# A minibinder against a Leucobacter insecticola toxin

Our target was a toxin from Leucobacter insecticola: MSPELHPSARKHYRRDRLDDEAVRYAATHIFNSRPLDDEDDPRRWLMVGSDPAGRLLELVMLIFDDGYEIIIHAMKARPQFIEEL

The starting minibinder had this sequence: NKKEYDEKVEKIFSKTFKGNIERFEKIISSIKSGSVSSEEAKELLKEFFDDLIAFFLLLIFFLKKLNQ

Backbone model:
Amino acid sequence: MSPELHPSARKHYRRDRLDDEAVRYAATHIFNSRPLDDEDDPRRWLMVGSDPAGRLLELVMLIFDDGYEIIIHAMKARPQFIEEL
Amino acid sequence: NKKEYDEKVEKIFSKTFKGNIERFEKIISSIKSGSVSSEEAKELLKEFFDDLIAFFLLLIFFLKKLNQ
Repeated sequence: MSPELHPSARKHYRRDRLDDEAVRYAATHIFNSRPLDDEDDPRRWLMVGSDPAGRLLELVMLIFDDGYEIIIHAMKARPQFIEEL
Repeated sequence: NKKEYDEKVEKIFSKTFKGNIERFEKIISSIKSGSVSSEEAKELLKEFFDDLIAFFLLLIFFLKKLNQ
């Protein structure tokens, strides 16, 4: 079961030529992730994954204590983002 | 658990590389069929190689971590 998509995740779709399919695929093909917050429910997770064409995507996912997951940010990964993971 | 995680990530790298190969094949096919202009072809190839470089940098970083 792939995570849900919040409308905010779509804000960069036009610029980066993304769609829901690519983002959902990337959410299941993650190379690395780290939490952005130490204390919150839901916790924000920063992730790098790949789309079906092999492009690297930067994702942010909210993960709630009850297990609910929703993607709130997606864009083409910047080179410095890759170095920071 | 680390071994299982690394193996999962290695499979994702393989899958991602295959995606890049297929993308390149589609670009070549578009050029051969004449469905893209010379200018469009240059843009597609530049974007592809930039993306491929980013992929290999990530792979190198991952492989260095395996040796630690």

Every structure and binding change described here came from a computational model, and none was measured.

## Phe13 to Met

Let's begin on the binder's first helix, where Phe13, resting against the target's Phe31, became Met. This mutation was predicted to make the binder looser than our reference, the starting design. Methionine still reached Phe31, so the loss may have come from trading a rigid aromatic ring for a flexible chain.

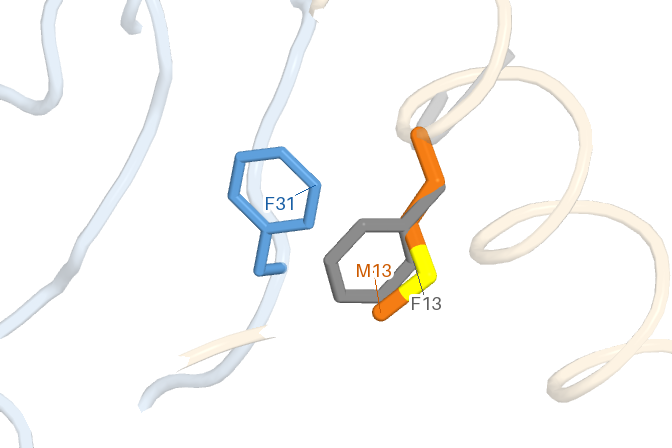
Phe13 to Met, with the old side chain gray, the new one orange and the target's Phe31 blue. Here and below, any dashes link polar atoms that lie close in one sampled model; the discussion ignores those that don't recur across predictions.

## Phe13 to Leu and Asp51 to Ser

Next, Phe13 became Leu, while Asp51, which formed a salt bridge from the second helix to the target's Lys76, became Ser. In simulations, this variant was predicted to bind far less favorably than the reference. The model could not place it reliably. Losing the ring, the charge or both could have been responsible.

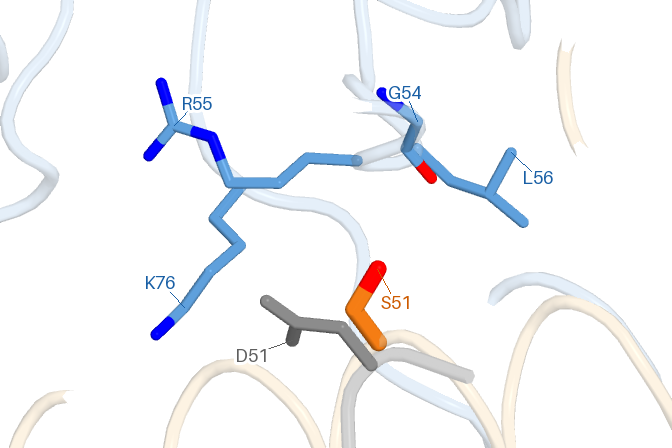
Asp51 to Ser, with the target's Gly54, Arg55, Leu56 and Lys76.

## Arg23 to Val

The binder's Arg23 lay against the target's Arg55. Upon its mutation to Val, the complex was predicted to form much less readily. No dependable binding arrangement emerged. Arginines can stack their flat ends despite sharing a charge, and valine may have been unable to replace such a contact.

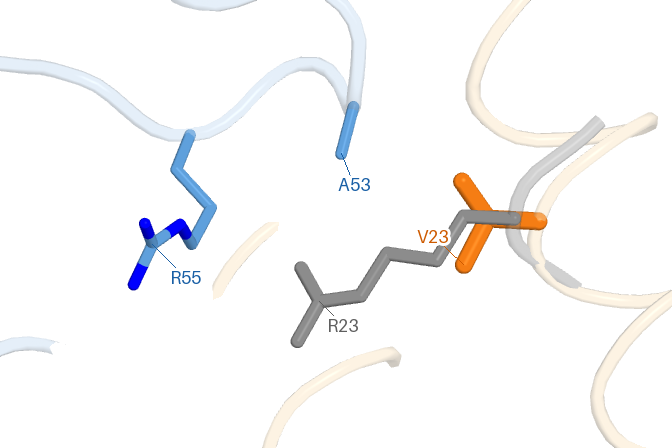
Arg23 to Val, overlaid on the reference pose beside the target's Ala53 and Arg55.

## Lys15 to Val and Phe61 to Tyr

Here Lys15, hydrogen bonded to the target's His29, became Val, and Phe61, which grazed the target's Leu85, became Tyr. Together they were expected to make the binder much looser than the reference. Its position on the target was uncertain. Valine's side chain cannot hydrogen bond, though the added tyrosine hydroxyl may also have mattered.

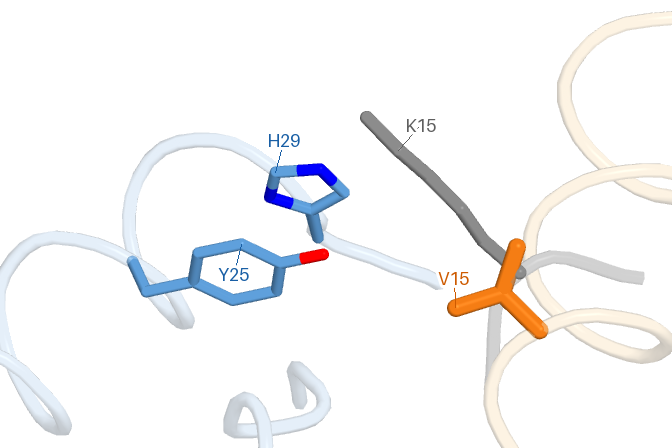
Lys15 to Val, with the target's Tyr25 and His29.

## Phe13 to Met and Glu47 to Tyr

This variant paired Phe13 to Met with Glu47 to Tyr, replacing an acid that bridged the target's Arg17 and Lys76. Its computed binding was far less favorable than the reference's, and no trustworthy pose was found. Since Met13 alone had cost less, the missing salt bridges probably added to the damage.

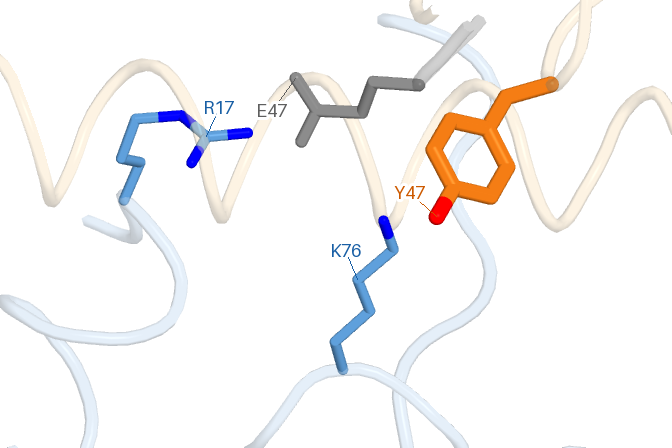
Glu47 to Tyr, overlaid on the reference pose beside the target's Arg17 and Lys76.

## Glu47 to Ile and Phe55 to Gln

The same bridging Glu47 became Ile, and Phe55, which brushed the target's Leu56, became Gln. With these mutations, the modelled complex formed much less readily. Its geometry was unresolved. Removing the acid again looked costly, but the polar replacement for Phe55 could have shared the blame.

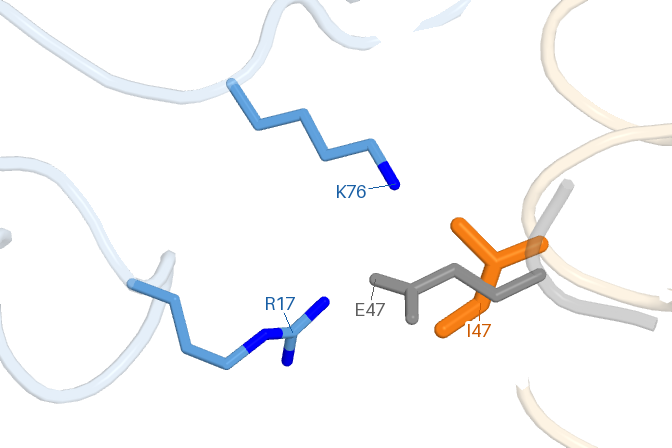
Glu47 to Ile, superimposed on the reference pose with the target's Arg17 and Lys76.

## Ile12 to Phe and Phe13 to Trp

Back on the first helix, Ile12 became Phe and Phe13 became Trp. Both old residues touched the target's Phe31, and Ile12 also met its His29. The pair was predicted to leave the binder far looser than the reference.

Both new rings reached the target's Phe31 and Leu56, and Phe12 exchanged His29 for Gly49 and Ser50. The binder's Lys15 gained a hydrogen bond to the target's Tyr25. However, the binder's Tyr5 lost its hydrogen bond to the Phe31 backbone, Thr16 came off that residue, and Arg23 stopped packing against the target's Arg55 while their like charges stayed close. The added bulk may have disturbed the helix's seating.

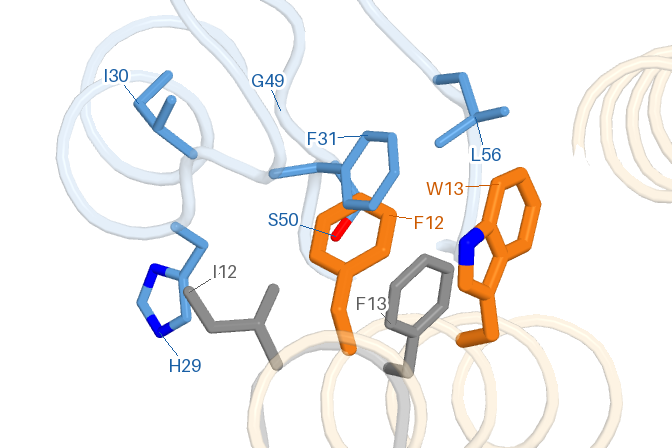
Ile12 to Phe and Phe13 to Trp, among the target's His29, Phe31, Gly49, Ser50 and Leu56.

## Phe13 to Asp and Arg23 to Leu

Now Phe13 became Asp and Arg23 became Leu, changing the partners of the target's Phe31 and Arg55. The variant was predicted to bind far less favorably than the reference. It adopted a different pose, with Asp13 skimming the target's His6 and Leu23 finding no lasting partner. A charge beside Phe31, the missing arginine or both may have disfavored the original site.

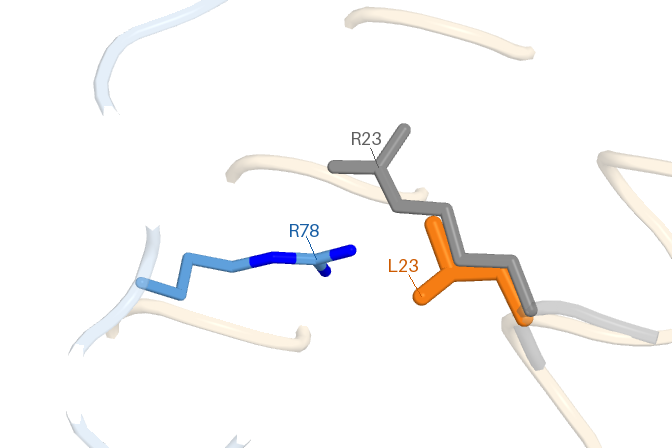
Arg23 to Leu, with the old binder laid onto the new pose near the target's Arg78.

## Asn20 to Glu and Arg23 to Ala

Asn20, hydrogen bonded to the backbone of the target's Gly54, became Glu, while Arg23, beside the target's Arg55, became Ala. Upon these mutations, the complex was expected to form much less readily. The model settled on no clear placement. Glutamate lacks asparagine's hydrogen bond donor, but losing Arg23 might have been enough.

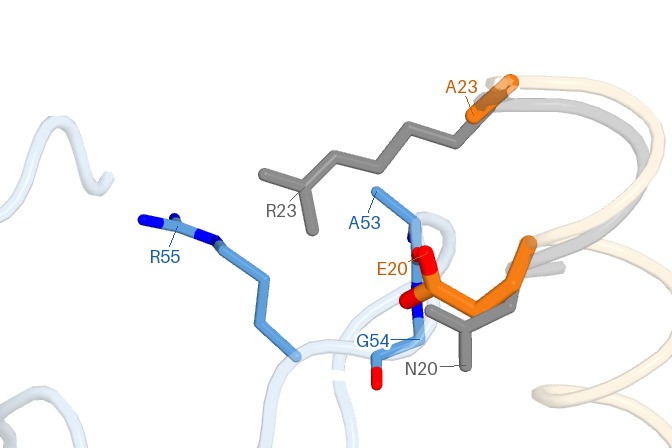
Asn20 to Glu and Arg23 to Ala, overlaid on the reference pose with the target's Ala53, Gly54 and Arg55.

## Arg23 to Met

Arg23 alone was then changed to Met, at that same contact with the target's Arg55. This was predicted to make the binder much looser than the reference. Again there was no reliable pose. Length alone apparently could not substitute for arginine, suggesting that its charged, flat tip mattered.

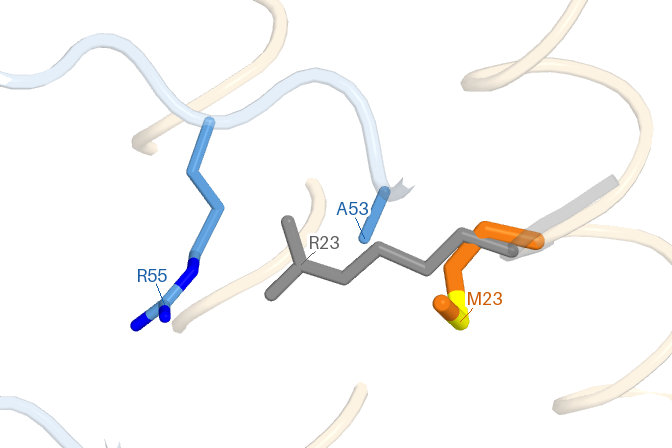
Arg23 to Met, superimposed on the reference pose with the target's Ala53 and Arg55.

## Ile12 to Glu

Ile12, nestled against the target's His29 and Phe31, became Glu. In simulations, this variant's computed binding was less favorable than the reference's. Glutamate kept both neighbors, but the binder's Lys15 lost its hold on His29. The acid may have diverted the lysine, or simply suited the aromatic patch poorly.

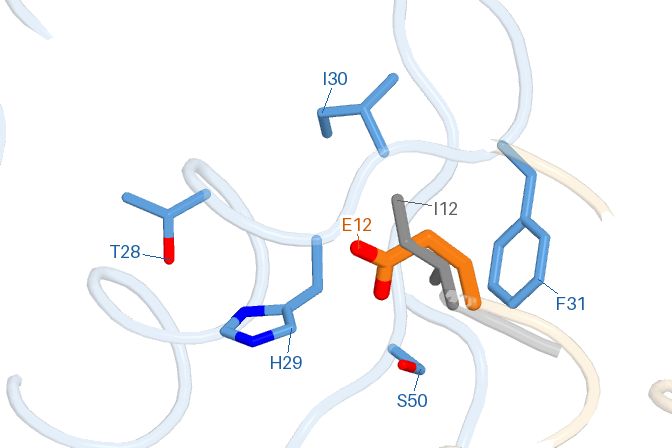
Ile12 to Glu, with the target's Thr28, His29, Ile30, Phe31 and Ser50.

## Ile53 to Ala

Ile53, on the binder's second helix, had no consistent contact with the target. Upon its mutation to Ala, the complex was predicted to form more readily, and this variant became the reference.

Ala53 also stayed clear of the target, while the binder's Asp51 and Leu57 gained contacts with the target's Arg55 and Ile82, respectively. No direct contact explained the gain, although the smaller residue may have let the helices settle differently.

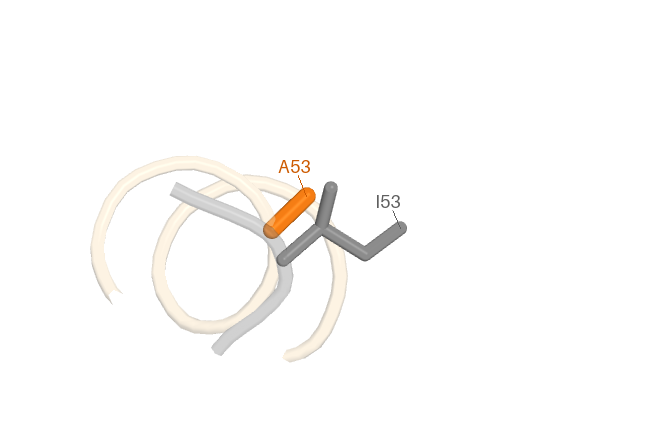
Ile53 to Ala, with no target residue near enough to be drawn.

## Glu47 to Asp

With Ala53 in place, Glu47, the partner of the target's Arg17 and Lys76, became Asp. The mutation was expected to make the binder looser than the reference. Aspartate only grazed Arg17, and both salt bridges were gone. Here the charge was unchanged, so being one carbon shorter was the probable problem.

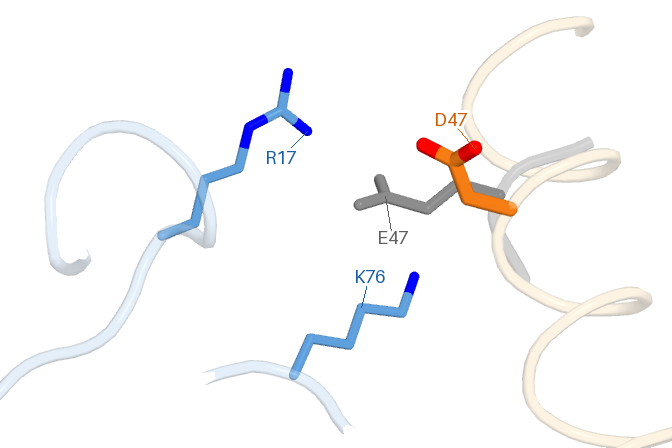
Glu47 to Asp, with the target's Arg17 and Lys76.

## Val9 to Gln and Leu58 to Ile

Val9, against the target's Phe31, became Gln, and Leu58, among the target's Phe31, Val48, Leu56 and Ile82, became Ile. In simulations, the variant was predicted to bind less favorably than the reference.

Ile58 kept the same partners. Gln9 hydrogen bonded to the target's backbone at Ile30 and Phe31, while the binder's Tyr5 lost its own bond there. That exchange may have been unfavorable, or isoleucine's branching may have fitted less well.

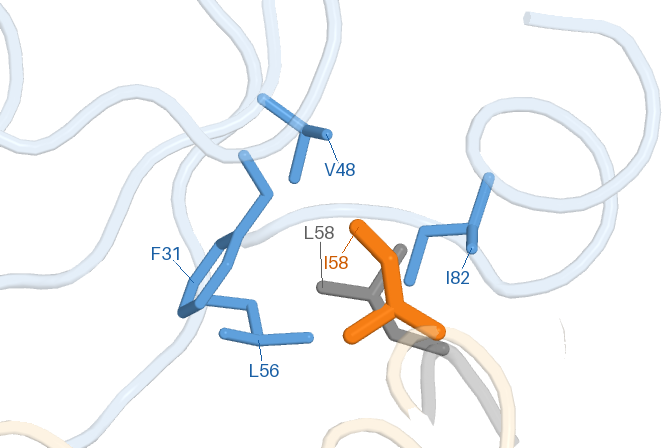
Leu58 to Ile, among the target's Phe31, Val48, Leu56 and Ile82.

## Ala54 to Thr and Phe61 to Leu

Ala54, lightly touching the target's Leu56 and Ile82, became Thr, and Phe61, now skimming the target's Ile82 and Glu83, became Leu. With these mutations, the modelled complex formed more readily, and both were carried into the new reference.

Leu61 sat firmly against Ile82 and Glu83, and the binder's Leu57 also reached Glu83. Thr54 added glancing contacts with the target's Ala77 and Pro79. A closer fit along this target helix was a plausible cause, though neither mutation was tested alone.

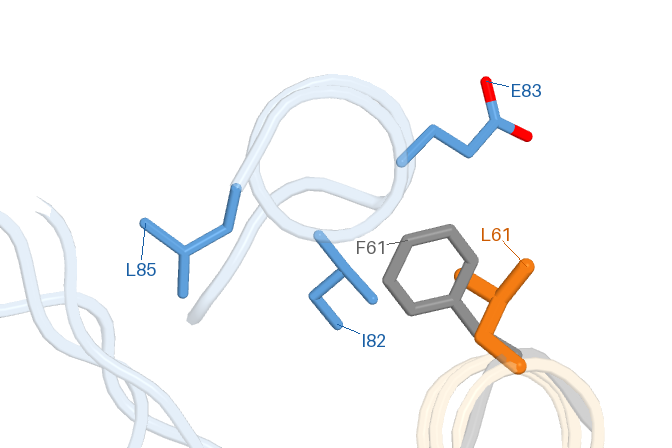
Phe61 to Leu, with the target's Ile82, Glu83 and Leu85.

## Leu57 to Val

Leu57, by now lying across the target's Pro79, Ile82 and Glu83, became Val. This was predicted to make the binder looser than the reference. Valine lost Pro79 and only brushed the other two. Although the binder's Thr54 closed in on Pro79, that apparently did not make up for the shorter reach.

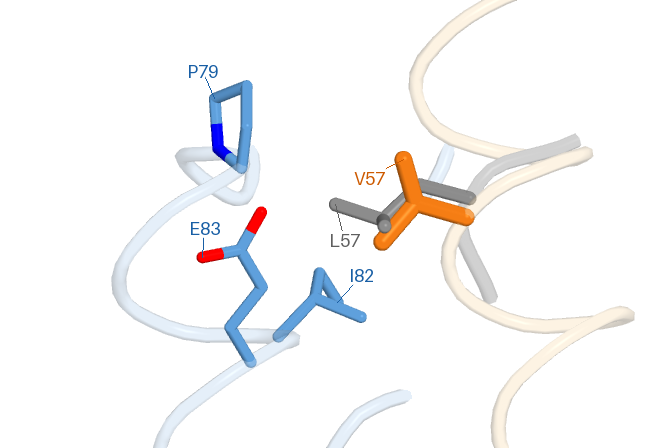
Leu57 to Val, with the target's Pro79, Ile82 and Glu83.

## Ile12 to Leu and Gly19 to Ala

Ile12, against the target's His29 and Phe31, became Leu, and Gly19, at the edge of the target's Pro52, Ala53 and Gly54, became Ala. In simulations, this variant was predicted to bind more favorably than the reference, and it took its place.

Leu12 kept both partners and added the target's Ile30. The binder's Lys15 gained a hydrogen bond to the target's Tyr25, while Val9 came away from Phe31. Ala19 made the same light contacts as glycine. Leucine may have fitted better, and alanine may have steadied the helix, but their effects could not be separated.

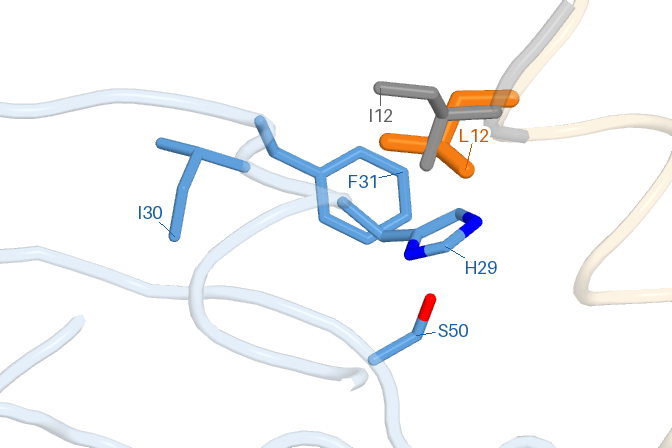
Ile12 to Leu, with the target's His29, Ile30, Phe31 and Ser50.

## The resulting design

That variant was the best overall, predicted to bind far more favorably than the start. It carried Ile12 to Leu, Gly19 to Ala, Ile53 to Ala, Ala54 to Thr and Phe61 to Leu.

Its sequence was: NKKEYDEKVEKLFSKTFKANIERFEKIISSIKSGSVSSEEAKELLKEFFDDLATFFLLLILFLKKLNQ

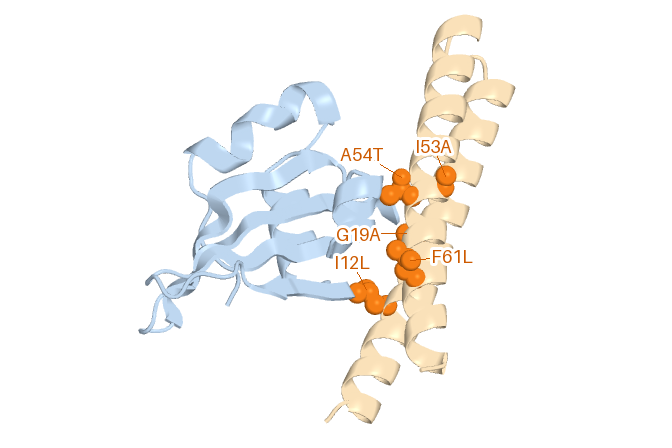
The final complex, with the target pale blue, the binder pale orange and the mutated side chains as orange spheres.

So what did this target want? The predictions favored moderately sized hydrophobic side chains around its Phe31, supplied by the binder's Leu12, Phe13 and Leu58. Along the target's Pro79, Ile82 and Glu83, they favored leucine at binder position 57, and Leu61 together with Thr54. Alanine was preferred at 53, away from the interface, and alanine at 19 came in together with Leu12.

The favored designs also kept their polar contacts. The binder's Tyr5 and Asn20 bonded to the target's backbone, Lys15 to its His29 and finally Tyr25, and Thr16 to its Ser50. The target's Arg17 and Lys76 called for an acid with glutamate's reach at binder position 47, supported by Asp51. Arginine was favored at 23 despite its positive neighbors, since every variant lacking it fared far worse.

The predictions argued against acids at binder positions 12 and 13, enlarging both at once, giving up the ring at 13, or shortening the side chains at 47 and 57.